Side-chain replacements in a minibinder against a MarR family regulator

The starting design was an 86-residue helical minibinder against a DNA-binding MarR family transcriptional regulator from Micromonosporaceae. All structures and binding outcomes here were computed, and none was measured experimentally.

Target sequence: MSVEERWLTEAQARAWSQFIRTSQRLEQRLDRDLKSGHDLSHTQYEILVRLADPGTATGNVRMSDLAADLVTAKSAATYQIGQLVERGLVARVKCAEDARTTYVTLTDAGRELLGRAAPDHLGRVRELFLDGLSAAELEMLTDALDRTCARIIAARKRRS

Starting binder: GEGIRAAIARLKAKREKVFDQIEEVKRQIAETEAEFAAYEAAGDVDNAMDAKDEIKVLKRILRFLAEYYVVIDWFIKKLKEELARQ

Predicted starting complex, target first:
Amino acid sequence: MSVEERWLTEAQARAWSQFIRTSQRLEQRLDRDLKSGHDLSHTQYEILVRLADPGTATGNVRMSDLAADLVTAKSAATYQIGQLVERGLVARVKCAEDARTTYVTLTDAGRELLGRAAPDHLGRVRELFLDGLSAAELEMLTDALDRTCARIIAARKRRS
Amino acid sequence: GEGIRAAIARLKAKREKVFDQIEEVKRQIAETEAEFAAYEAAGDVDNAMDAKDEIKVLKRILRFLAEYYVVIDWFIKKLKEELARQ
């Protein structure tokens, strides 16, 4: 292919640049607001949310499952859980049948903090991003993202 | 009174819909985990990797739905407390 055939149109270049810029700025602001408002890192917040999943039967999650459910490595998850334990927001629970298995659960304090932090966090997503778009704009965005997602999925299937 | 009860009813309906979405995503995760195990057993490295990547995406979606459920629960709790003060 020639270099000219690979060149982005002006509209494509603007869209890709704004996607990168906007997503990075939003993520950074949300993380700062979690830290300043609730003293939570992004990873710590995600841990609390995972432990609050209504489908968690006992409210206990295996440490290994928690690490696998998050984007982070097991050692990083273990460190962040340690910080949350020190703050009294989560607790480690040993498995009676297998001492090598550690479960993690929310304390009452952790559940209460999440009950304040989650509305603030989703409220900021609304304030900074979603409320600034009209219903028509939200529909257009969803439609465009659906088409993009379908193309990505189709690219996987071409390997089989 | 009446207005608060109506708001609680609307939030409970939304919470039920979000819970159904959570359960559907969990079904998709379980299905994809079974596909992953089958691809691994067959030695199909590329399809196993794709299944593993899809599980990560579904778990990210599940985290948002769980967060949304927590927020709805919190608002229901606050409205119930307000109703009890009347």

The binder's second helix made most of the contacts, running from the target's Arg156 and Arg159, past Asp69 and the helix bearing Tyr45, Glu46 and Val49, to the stretch from Leu114 to Leu122. Its first helix met the target's loop at Asp53 and Pro54. Each mutant was built on and compared with the baseline, the best design up to that point.

The first mutant carried Phe19Leu, where the binder's first helix rested on target Pro54. Predicted binding was essentially unchanged, and the baseline stood. Leucine reached the same proline, suggesting that this contact did not need an aromatic ring.

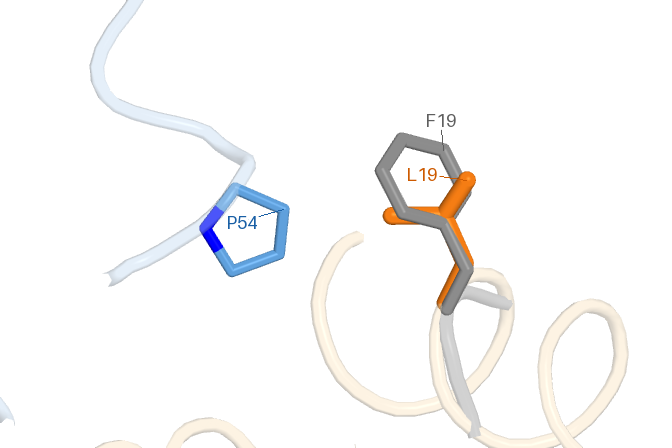
Phe19Leu beside Pro54, with the old side chain in gray, the new one in orange and the target in blue. The close-ups each come from a single predicted structure, whose polar contacts are dashed; a bond that most other predictions lack is treated as absent in the text.

Ala66Leu, Glu67Asp and Tyr68Arg came together in the second helix. Ala66 had touched target Asp53, Glu67 had hydrogen-bonded to target Tyr45 and His121, and Tyr68 had grazed target Leu122. The mutant underperformed in silico and was dropped. Leu66 added target Val49 and Arg68 found no steady partner, while Asp67 kept Tyr45 but lost His121. Aspartate may have been too short to bridge the two, though no replacement was tested alone.

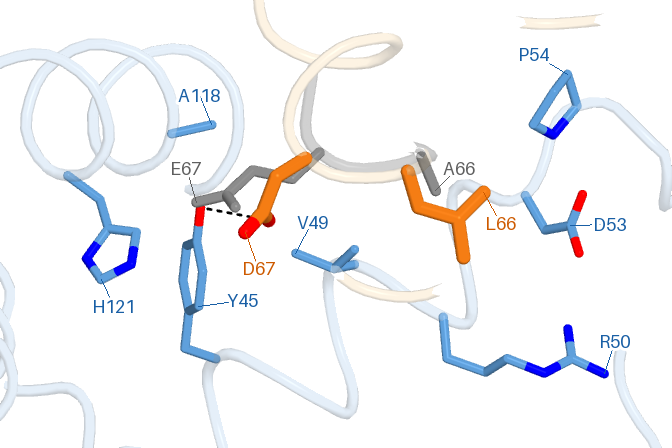
Glu67Asp and Ala66Leu with target Tyr45, Val49, Asp53 and His121.

The next mutant combined Leu62Phe, Ala66Asp and Val71Leu. Leu62 had brushed target Asp53, Ala66 had lain against it, and Val71 had sat on target Ala118, Pro119 and Leu122. The result was a large predicted loss, and the mutant was discarded. It could not be placed reliably on the target. Repulsion between Asp66 and target Asp53 was one possible cause, and crowding by the larger side chains another.

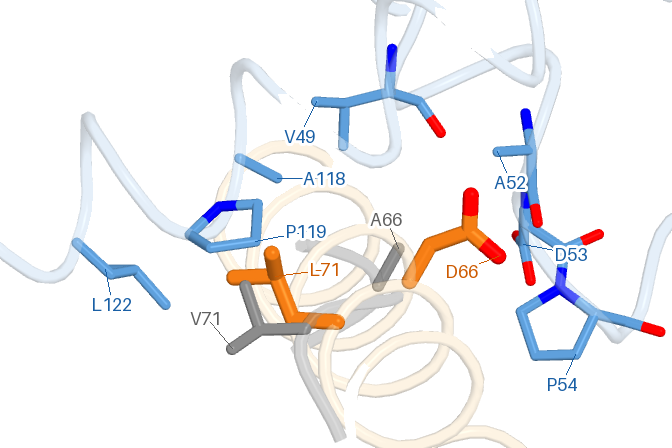
Val71Leu and Ala66Asp laid onto the earlier design's pose, near target Asp53, Ala118, Pro119 and Leu122.

Arg63Phe replaced an arginine that formed a salt bridge with target Glu46 and a hydrogen bond to the backbone of target Asp69. It was predicted to stabilize the complex and became the baseline. The ring lay across target Tyr45, Glu46, Val49 and Arg50, and a backbone hydrogen bond appeared between binder Lys59 and Arg50. Covering the ring and aliphatic carbons of this patch apparently outweighed both the lost polar bonds and a new approach of binder Arg60 to the like-charged Arg50.

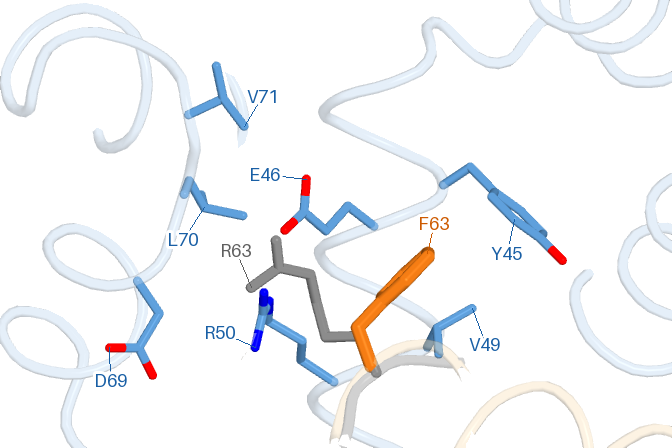
Arg63Phe among target Tyr45, Glu46, Val49, Arg50 and Asp69.

Phe63Leu, Glu67Tyr and Tyr69Phe then altered that ring, the glutamate bonded to target Tyr45 and His121, and a tyrosine resting on target Pro54. This mutant was predicted to bind far worse and was set aside. No trustworthy pose emerged, so contacts could not explain the loss. Less coverage at position 63 or the missing carboxylate at 67 might have contributed.

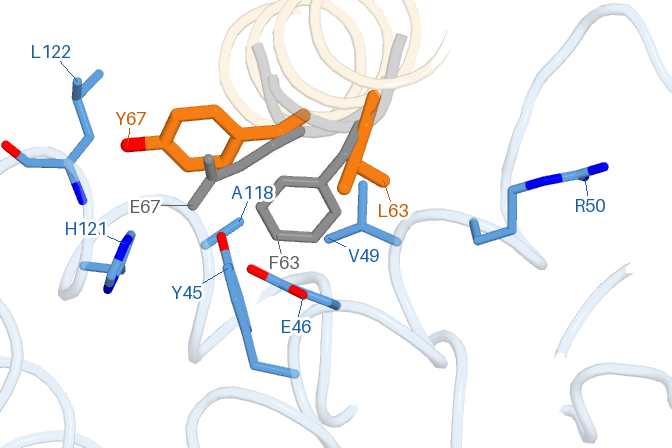
Glu67Tyr and Phe63Leu with target Tyr45, Val49, Arg50 and His121.

Glu23Met, Ala66Phe and Asp73Glu followed. Glu23 had skimmed target Gly55, Ala66 now only grazed target Val49 and Asp53, and Asp73 had no stable partner. Together they gave a predicted gain, and all three entered the baseline. Phe66 packed against target Arg50, Asp53 and Pro54, and binder Phe19 gained Gly55, although binder Glu67 lost Val49. Met23 and Glu73 made no lasting contact. Filling the space beside the loop seemed the likeliest explanation, but the phenylalanine's share was not isolated.

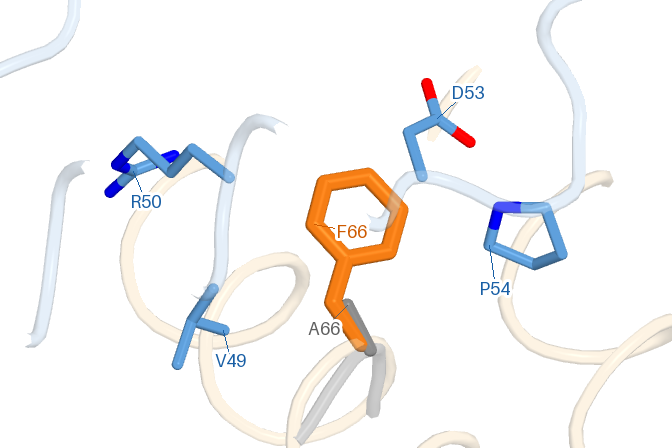
Ala66Phe beside target Val49, Arg50, Asp53 and Pro54.

Glu33Lys reversed a first-helix charge that had no steady contact with the target. The prediction hardly moved, and the baseline was kept. Lysine found no partner either, which probably made the charge immaterial.

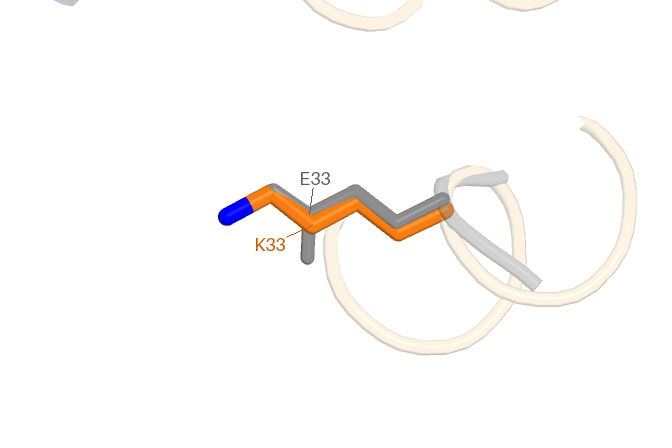
Glu33Lys, with no target residue close enough to draw.

Gly1Ser changed the binder's N-terminal residue, which lay clear of the target. It performed on a par with the baseline in silico and was not adopted. Serine also stayed off the interface.

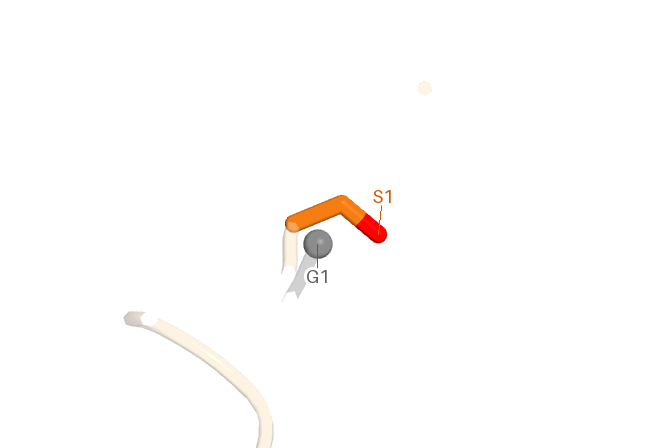
Gly1Ser, with no target residue in range.

Lys52Glu reversed a second-helix charge that did not engage the target. Neither a gain nor a loss was predicted, so lysine stayed. The glutamate remained unpaired with the target despite sitting on the main binding helix.

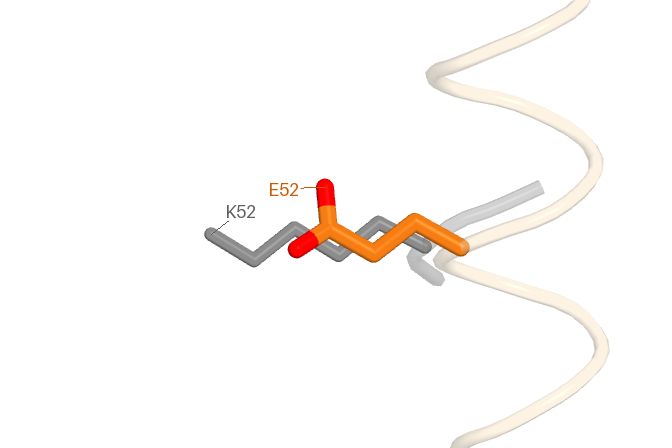
Lys52Glu, with no target residue nearby.

Val18Thr put a hydroxyl on a first-helix side chain that lacked a target partner. Predicted binding held level, and valine was retained. Threonine, similar in shape, made no contact either.

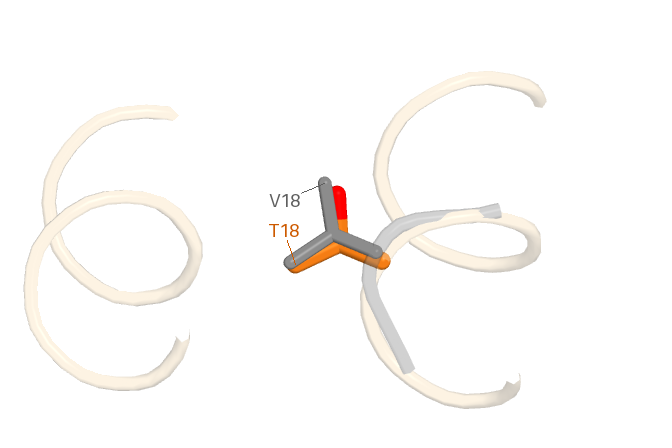
Val18Thr, with no target residue near enough to show.

Gly1Ser and Lys52Glu returned alongside Lys14Glu, all at positions outside the interface. The mutant was predicted to bind about as well as the baseline and was not carried forward. None of the new residues engaged the target, and even the combined shift toward negative charge seemed to matter little.

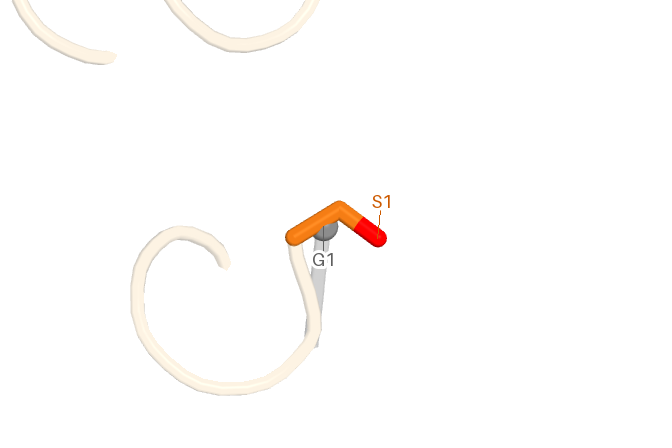
Gly1Ser, again with no target residue within reach.

Lys26Phe, Asn47Asp and Phe66Ile came next. Lys26 had formed a salt bridge with target Asp53, Asn47 had brushed target Ser160, and Phe66 had covered target Arg50, Asp53 and Pro54. The set was predicted to destabilize the complex severely and was dropped. Phe26 touched Asp53 without balancing its charge, Asp47 had no partner, and Ile66 lay on target Val49, Ala52 and Asp53. Binder Lys59 and Phe63 both lost Arg50, while binder Asp46 gained a salt bridge to target Arg159. The broken Asp53 pairing and the looser hold on Arg50 were plausible, inseparable causes.

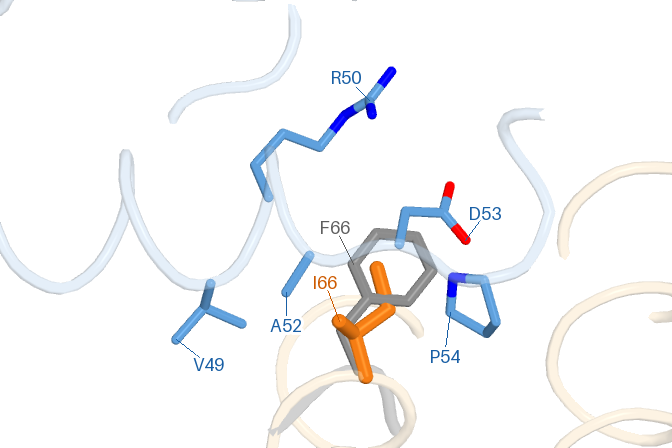
Phe66Ile with target Val49, Arg50, Ala52, Asp53 and Pro54.

Phe66Leu changed the same ring, together with Trp74Tyr and Lys80Glu. Trp74 had covered target Gly115, Arg116 and Pro119, whereas Lys80 had no steady contact. Predicted binding stayed about the same, leaving the baseline in place. Leu66 kept only Asp53, Tyr74 kept Gly115 and Pro119, and Glu80 remained free. The lost contacts were apparently dispensable in this combination, which cautioned against crediting the earlier gain to the ring at 66 alone.

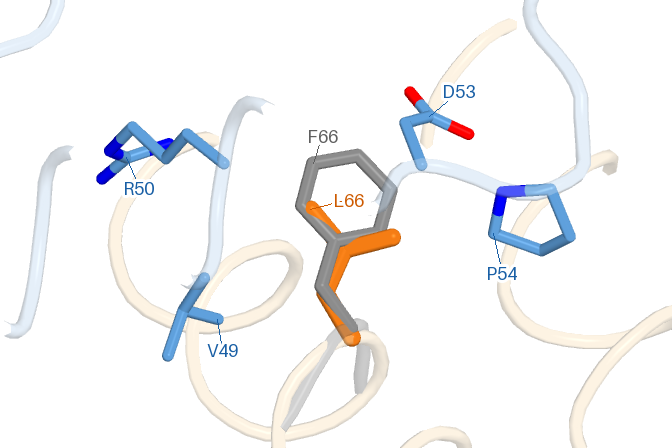
Phe66Leu near target Val49, Arg50, Asp53 and Pro54.

Another mutant joined Asp50Gly, Arg60Leu and Glu67Phe. Asp50 had touched target Arg156 and paired with Arg159, Arg60 had paired with target Glu46, and Glu67 had linked target Tyr45 and His121. It underperformed heavily in silico and was discarded. The binder shifted, Gly50 and Leu60 hardly reached the target, and Phe67 settled on target Ala118, His121 and Leu122. Binder Lys59 and Phe63 again lost Arg50. Nonpolar packing probably could not make up for the missing polar anchors, and glycine may also have weakened the helix.

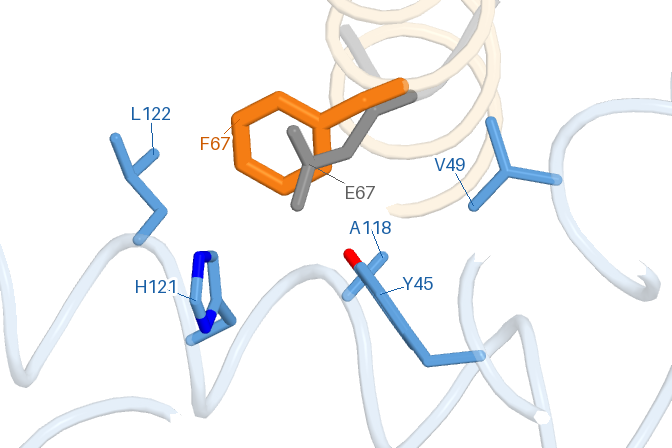
Glu67Phe among target Tyr45, Val49, Ala118, His121 and Leu122.

Arg60Gln, Val70Ile and Trp74Tyr were tried together. Arg60 had sat between target Glu46 and Arg50, Val70 on target Leu114 and Ala118, and Trp74 on target Gly115, Arg116 and Pro119. No appreciable change was predicted, and the baseline remained. Gln60 gave up the salt bridge but also the like-charge encounter, Ile70 added target Val49 and Ala52, and Tyr74 lost Arg116. These effects may have cancelled, or each may have been small.

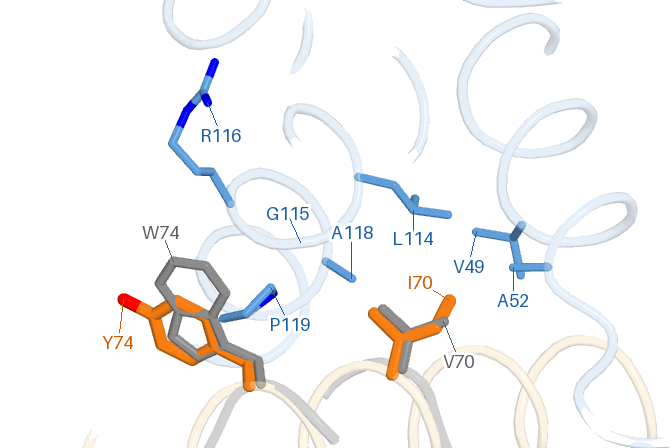
Val70Ile and Trp74Tyr with target Val49, Ala52, Leu114, Gly115, Arg116 and Pro119.

The best design overall carried Glu23Met, Arg63Phe, Ala66Phe and Asp73Glu. It was predicted to bind far better than the start, with a confidently modelled interface.

Final binder: GEGIRAAIARLKAKREKVFDQIMEVKRQIAETEAEFAAYEAAGDVDNAMDAKDEIKVLKRILFFLFEYYVVIEWFIKKLKEELARQ

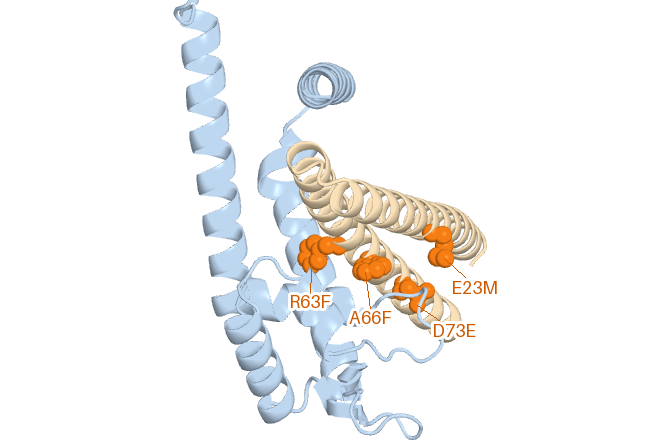
The final complex, with the target in pale blue, the binder in pale orange and the side chains that differ from the start as orange spheres.

The predictions favored a nonpolar contact surface held by polar anchors. The clearest preference was for phenylalanine at binder position 63, over target Tyr45, Val49 and Arg50. Position 66, beside target Asp53 and Pro54, suited phenylalanine and could tolerate leucine. Phenylalanine or leucine served at 19, valine or isoleucine at 70, and tryptophan or tyrosine at 74, with Val71 resting on target Ala118, Pro119 and Leu122.

They also favored keeping binder Glu67 against target Tyr45 and His121, Lys26 against Asp53, and Asp50 against Arg159. Every mutant that replaced one of these lost ground, though always with other replacements present. The same caveat applied to avoiding aspartate or isoleucine at 66. Replacements confined to positions away from the interface offered no predicted benefit.